Researcher: The target is a MaoC-like domain-containing protein from Candidatus Curtissbacteria.

Target sequence: MEFEPVTKEITQGMINNWADVIGDHNPIHIDEEYAKTTQFGGTIAHGTLLLAFVDQLMVRELSDRWLKGGWSFRSKIRLPVRPGDTVRVVANEVDGDINLEWLNQKDETLITGIVNFQ

Starting minibinder: NEAFEEDWEIKLPPEVEDEEEAKKQKVTITRNGKTVIITGAELEELKKLQKEAGIPALILKLIAYLMIYDGKNPKKIAKAIKKAFEKILPDLL

Structure prediction before any mutation:
């Protein structure tokens, strides 16, 4: 069963706000001059910001089933995301588990994930 | 790109009605093999924050707890999470 995707355009403003929320002001996320010198060539989003989009999807699709717990979530973050990227989170249920994939505007896989229910 | 990759695991136990059983529950958060366990008063405070604030973002709470937890005071941490989520909640939910 496929779920409706969650799509977000990633901005530096969102990244800066997330840095304040979680207290992670590593310059790779917020300092463009510093980040330009790195392998990424610019600032990148926190992986945790991207993982948080799962809540939006799961609350929308599962509501109390998600909120009541009784699950494990695993993910692997594979590619960086920069301001200006669009992230599309897709999900489908297979045998009671939920498979998750985050894709960018080029359809490259950014993150893979799985939710297992007890 | 092996140098960038991050592995996450979050385990959230089912909600239970019995308060004594609820106090025994553990939430685990693992990032790149490093695990934090939330239990006891810390877990109870996070559950209260979820109910009182109407913030449905479970993964957001757990990640924020992990990232800003200093091991000192669960109520202080819970208040900080609530205030911070109100700042960005429209962008996430």
């Amino acid at each position: 069963m496929e779920f409706e995707p969650v799509t977000k355009e990633i901005t530096q403003g969102m990244i800066n706000n997330w840095a304040d929320v979680i207290g992670d002001h590593n310059p790779i996320h917020i300092d463009e001059e510093y980040a330009k010198t790195t392998q990424f060539g610019g600032t990148i989003a926190h992986g945790t910001l991207l993982l948080a989009f799962v809540d939006q999807l799961m609350v929308r699709e599962l509501s109390d089933r998600w909120l009541k717990g009784g699950w494990s979530f695993r993910s692997k973050i594979r590619l960086p995301v920069r301001p200006g990227d669009t992230v599309r989170v897709v999900a489908n249920e297979v045998d009671g588990d939920i498979n998750l994939e985050w894709l960018n505007q080029k359809d490259e896989t950014l993150i893979t994930g799985i939710v297992n229910f007890q | 790109n092996e140098a960038f990759e991050e592995d996450w695991e979050i385990k959230l136990p089912p909600e239970v009605e019995d308060e004594e059983e609820a106090k025994k529950q553990k939430v685990t958060i693992t990032r790149n093999g490093k695990t934090v366990i939330i239990t006891g008063a810390e877990l109870e405070e996070l559950k209260k924050l979820q109910k009182e604030a109407g913030i449905p973002a479970l993964i957001l709470k757990l990640i924020a707890y992990l990232m800003i937890y200093d091991g000192k005071n669960p109520k202080k941490i819970a208040k900080a999470i609530k205030k911070a989520f109100e700042k960005i909640l429209p962008d996430l939910l």

Modeller: All structures and binding effects here are model predictions, and experiments might show otherwise.

Researcher: The first design makes D7E, E9R and L12I in the binder's first strand. D7 forms a salt bridge with target K76, E9 lies against target R74, and L12 against target G69 and W71. What happens?

Modeller: The set is predicted to be tolerated, and the starting design remains the parent. E7 keeps the bridge and I12 the packing, while R9 puts a like charge beside R74 at no evident net cost.

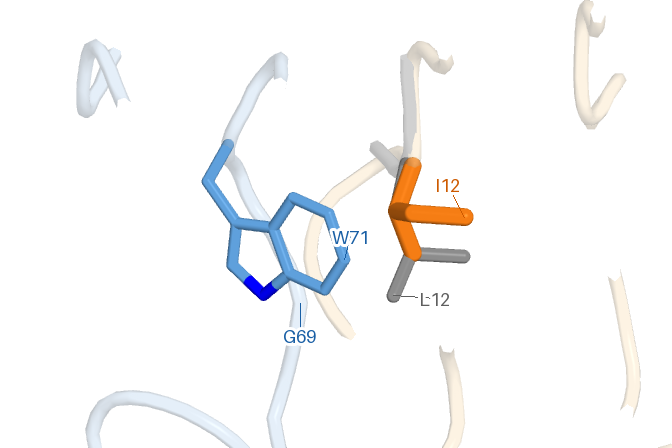
L12I near target G69 and W71, with the old side chain gray, the new orange and the target blue, as in all close-ups. Here and below, any dashes link polar atoms that lie close in one sampled model; the text goes by what most predictions agree on, which may be fewer bonds.

Researcher: What about L12A, E15P and K87H? Binder E15, in the loop after that strand, hydrogen-bonds to target K68 through the backbone; K87, in helix 4, pairs with target D20.

Modeller: Predicted affinity holds level, so the parent stays. The K68 bond and D20 bridge disappear, but A12 keeps its backbone bonds to target G70 and W71, which may matter more than its size.

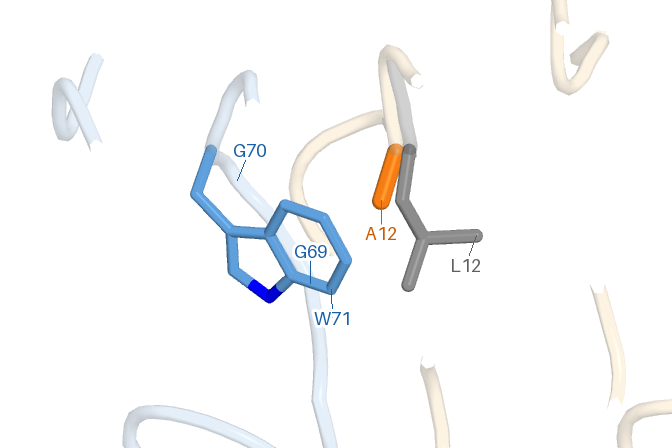
L12A beside target G69, G70 and W71.

Researcher: Suppose L12A comes with E5I, I68N and L93I. Binder I68, in helix 3, touches target I22; loop residues E5 and L93 only graze the target.

Modeller: This ranks alongside the parent and is set aside. I5 gains a backbone bond to target I77 and contact with L79, possibly offsetting N68's loss of I22.

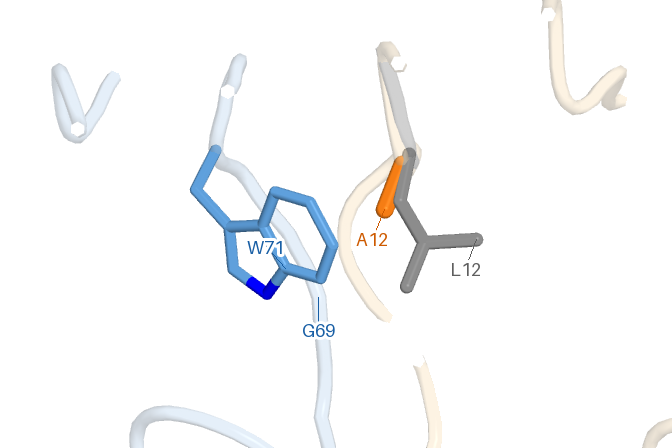
L12A with target G69 and W71.

Researcher: And E15A with L66S? E15 touches target K68, while L66 in helix 3 has no lasting contact.

Modeller: Both together are predicted to be tolerated, without displacing the parent. A15 retains the K68 backbone bond, which needs no glutamate side chain.

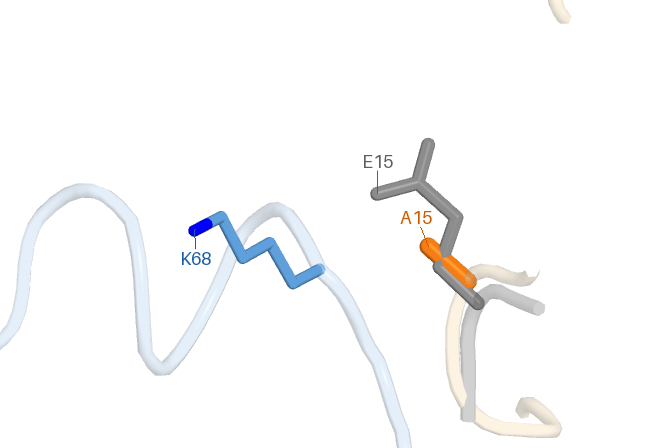
E15A next to target K68.

Researcher: Next are P14E, A57P and M67K. Loop residue P14 rests on target G70; in helix 3, A57 touches target D55 and M67 target I22.

Modeller: Predicted affinity increases, making this the parent. E14 forms a salt bridge with target K68, P57 nestles against target W66, L67 and W71, and K67 hydrogen-bonds to target V21's backbone. Proline suits a helix start and this greasy patch, though any of the three could be responsible.

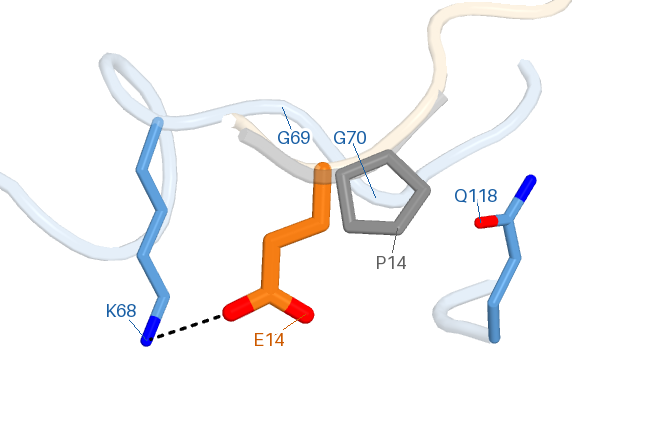
P14E among target K68, G69, G70 and Q118.

Researcher: What if L12V, E14P, P57E and K67M alter those three positions plus the strand's contact with target W71?

Modeller: The design ranks lower and is dropped. V12 preserves the strand contacts, but the K68 bridge and V21 bond vanish, and E57 hardly reaches the hydrophobic patch. Those losses are the likelier cause.

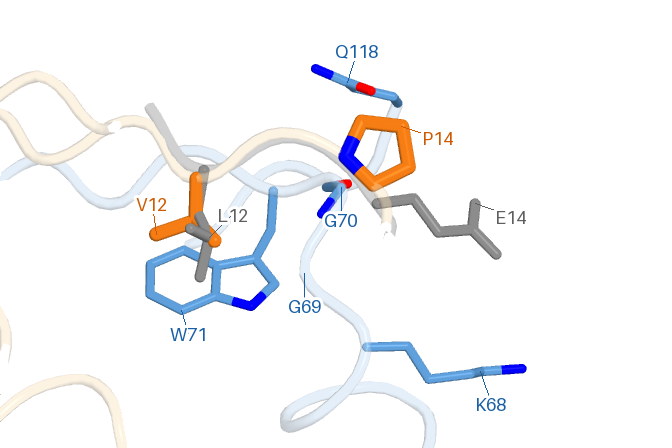
L12V and E14P near target K68, G69, G70, W71 and Q118.

Researcher: How do E15A, L62I, I63L and A80L fare? E15 contacts target K68. In helix 3, L62 touches target L51 and A52, and I63 target V21; A80 in helix 4 has no regular partner.

Modeller: They are computed to be favorable and carry forward. I62 now meets target T48 and L51, L63 makes only glancing contact, L80 has no steady partner, and A15 keeps its backbone bond. The helix may seat better, but the contacts give no clear explanation.

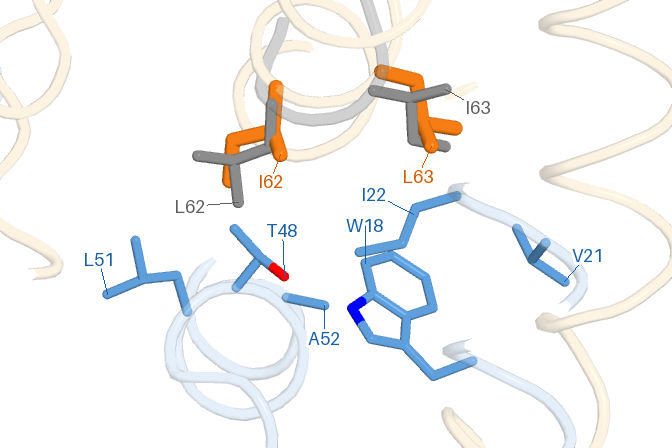
L62I and I63L facing target W18, V21, I22, T48, L51 and A52.

Researcher: Consider P13I and L92M. P13, just past the strand, makes a backbone bond with target G70. L92, in helix 4, contacts target A52 and F53, and its backbone bonds to target K8.

Modeller: Predicted affinity decreases sharply, so the parent stands. M92 adds contact with target W18, but both hydrogen bonds go. Proline's rigid ring may have held the backbone in position for G70.

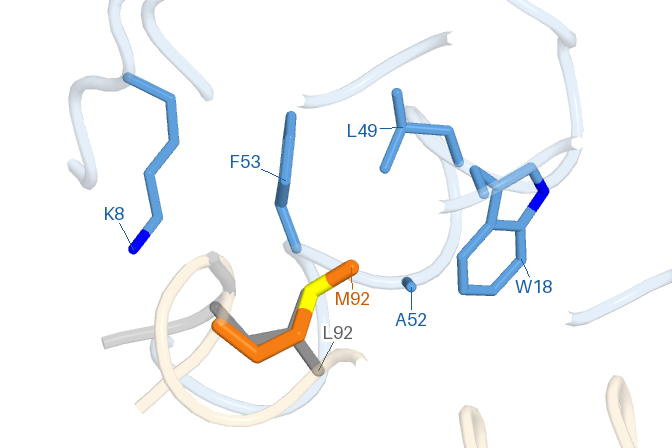
L92M amid target K8, W18, L49, A52 and F53.

Researcher: What about K61Y and Y69K, in helix 3, where neither residue consistently touches the target?

Modeller: The pair is predicted to be advantageous and becomes the parent. Neither new side chain engages the target, though binder I88 gains contact with target V21. Any benefit is presumably indirect.

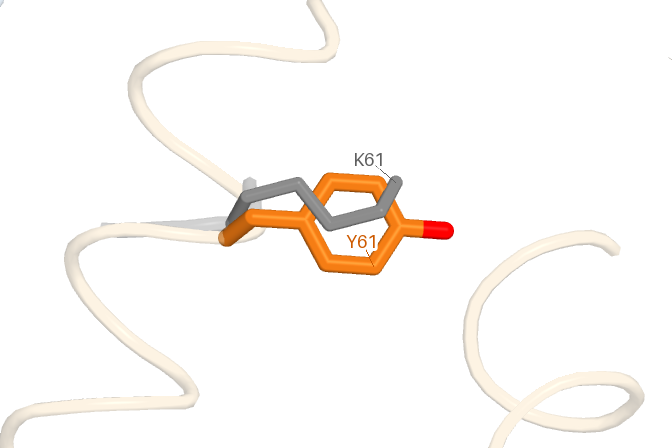
K61Y, with no target residue near enough to draw.

Researcher: Now take F4V, P56K, L58K and I88L. Loop residue F4 covers target F40, I77, L79 and P80, and P56 touches target D55. L58 in helix 3 meets target V54 and F73; I88 in helix 4 meets target W18 and V21.

Modeller: This is computed to be strongly unfavorable and is discarded. The binder shifts, V4 reaches only F40 and P80, K56 and L88 barely make contact, and K58 moves to target L67 and W71. Lost hydrophobic packing at several sites probably contributes.

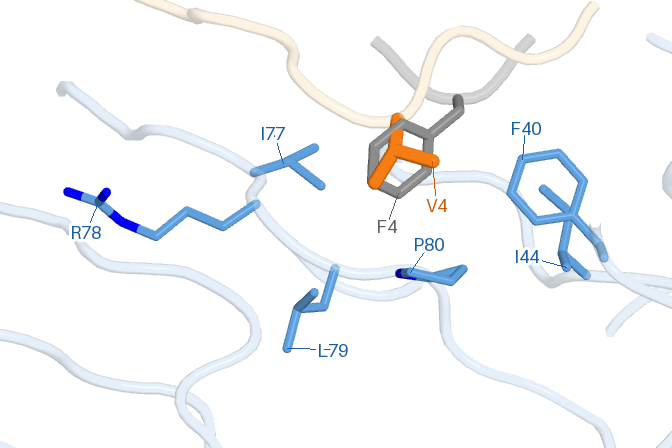
F4V against target F40, I44, I77, R78, L79 and P80.

Researcher: And D7E, L58I and I88F? D7 now rests against target K76, and the other two occupy the hydrophobic sites just described.

Modeller: The ranking barely moves, leaving the parent in place. E7 bridges to K76, I58 adds packing on target D55, W66 and W71, and F88 reaches target L49, A52 and F53. Both sites apparently accept other hydrophobic shapes, but more contacts bring no predicted gain.

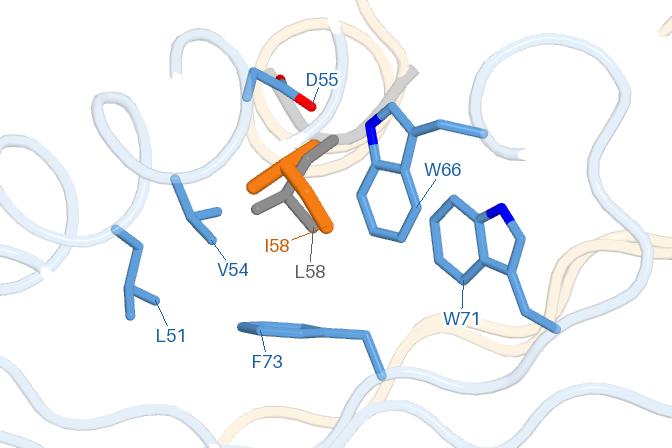
L58I surrounded by target L51, V54, D55, W66, W71 and F73.

Researcher: What of Q50M, P57E, L58A and I62G? Q50, in helix 2, bonds to target L67's backbone. The others line helix 3 against target W66, L67, W71, V54, F73, T48 and L51.

Modeller: They are predicted to be severely damaging and are not kept. The binding geometry changes: M50 and G62 lose their contacts, A58 only brushes target D55, and E57 lands on target V59. Stripping the helix's hydrophobic face probably unseats it, and glycine may also weaken the helix.

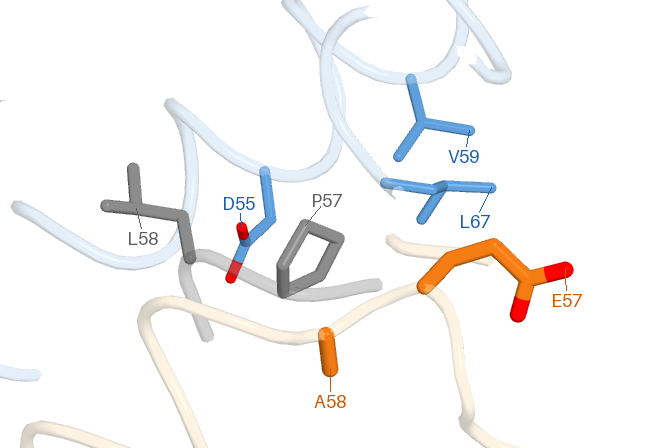
P57E and L58A near target D55, V59 and L67, with the old binder overlaid on the new pose.

Researcher: How about K11A with P13L? Strand residue K11 skims target W71 and S72, while P13 bonds to target G70.

Modeller: Predicted affinity decreases, and the parent is retained. A11 still makes little contact, L13 loses the G70 bond, and binder E14 loses its bridge to target K68. This again suggests that proline shapes the loop, although it is never replaced alone.

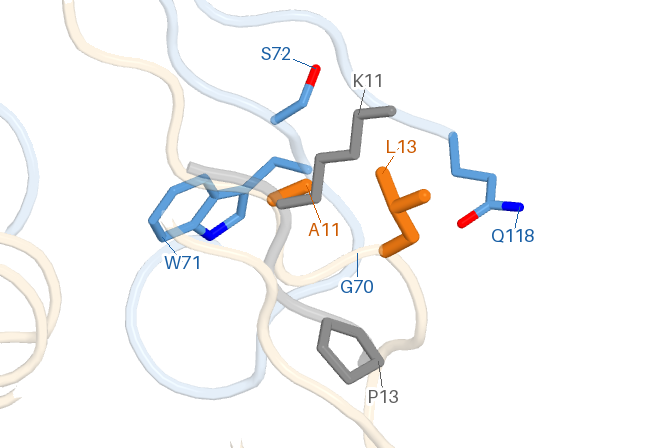
P13L and K11A beside target G70, W71, S72 and Q118.

Researcher: Then I10H, A15N and Q50E? I10 and A15 make backbone bonds to target F73 and K68, and Q50 bonds to target L67.

Modeller: These are predicted to be tolerated, with no change of parent. H10 and N15 keep their backbone bonds. E50 cannot donate a hydrogen bond as glutamine does and loses that link, which appears dispensable here.

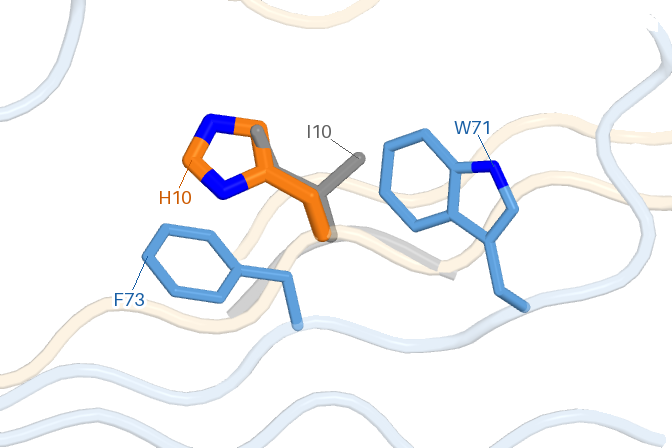
I10H alongside target W71 and F73.

Researcher: What happens with A3E, L58K, L66I and I88V? A3 sits loosely by target N26, I28 and H29. L66 now touches target I22, L58 target V54 and F73, and I88 target W18 and V21.

Modeller: The design ranks lower and is left behind. E3 has no stable contact, while I66 and V88 keep their partners. K58 lies among target L51, V54, W66 and F73; despite bonding to L51's backbone, its charge is probably costly in such oily surroundings.

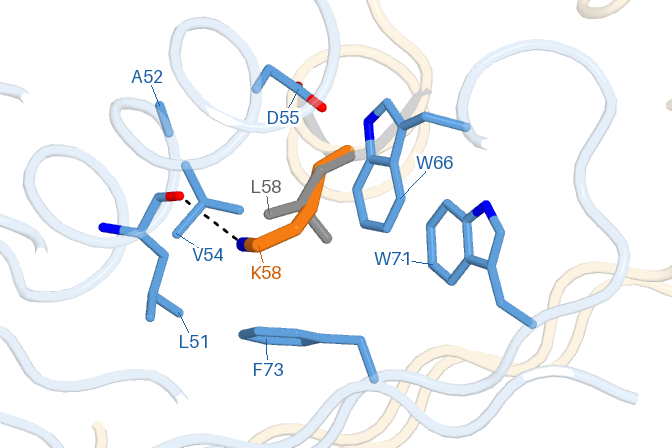
L58K among target L51, A52, V54, D55, W66, W71 and F73.

Researcher: And I10L, L58I and A84L? I10 pairs with target F73, L58 contacts target V54 and F73, and A84 in helix 4 just grazes target V21.

Modeller: Predicted affinity is essentially unchanged, so the parent stays. L10 adds target W71, L84 settles against V21, and I58 again spreads across its hydrophobic site. The parent's packing may already be sufficient.

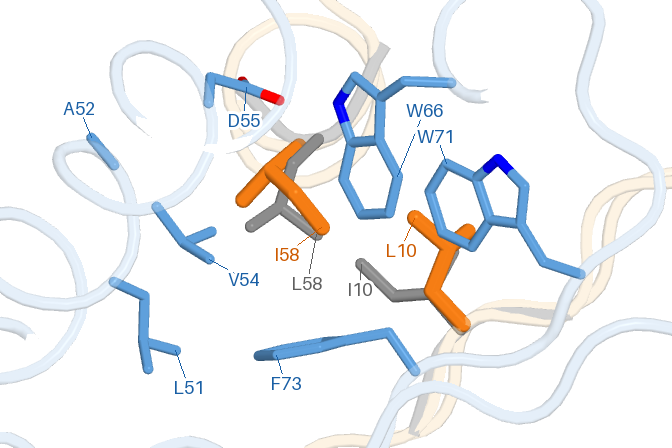
L58I and I10L with target L51, A52, V54, D55, W66, W71 and F73.

Researcher: Which design is best overall?

Modeller: The one combining P14E, E15A, A57P, K61Y, L62I, I63L, M67K, Y69K and A80L. It ranks far higher than the start, with a confidently predicted interface.

Final sequence: NEAFEEDWEIKLPEAVEDEEEAKKQKVTITRNGKTVIITGAELEELKKLQKEAGIPPLILYILAYLKIKDGKNPKKIAKLIKKAFEKILPDLL

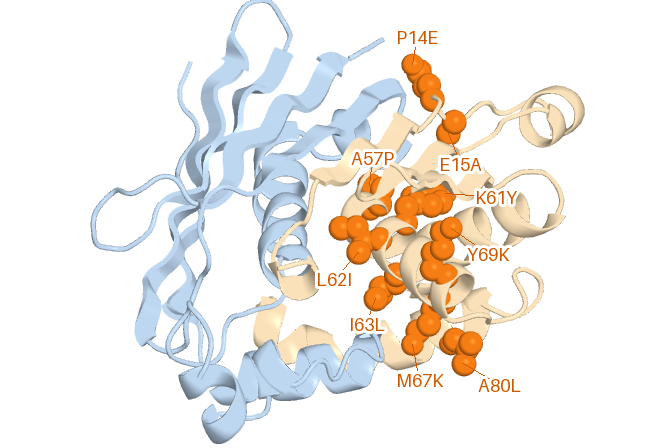
The final complex, with the target pale blue, the binder pale orange and side chains that differ from the start as orange spheres.

Researcher: So what does this target want from a binder?

Modeller: Substitutions come in groups, so each position's role is an inference. The predictions favor a strand whose residues 8, 10 and 12 pair through the backbone with target S75, F73, W71 and G70, with latitude in the side chains at 10 and 12. After it, they favor proline at 13 and an acid at 14 facing target K68.

They also favor hydrophobic helix faces: P57 against target W66, L67 and W71, leucine or isoleucine at 58 against target V54 and F73, I62 against target T48 and L51, and isoleucine or phenylalanine at 88 against target W18 and V21. The backbones of binder 58 and 59 bond to target D55, and K67 reaches target V21's backbone. Designs that replace P13, put a charge at 57 or 58, or shrink F4 or I62 all rank lower, so the predictions favor avoiding those changes.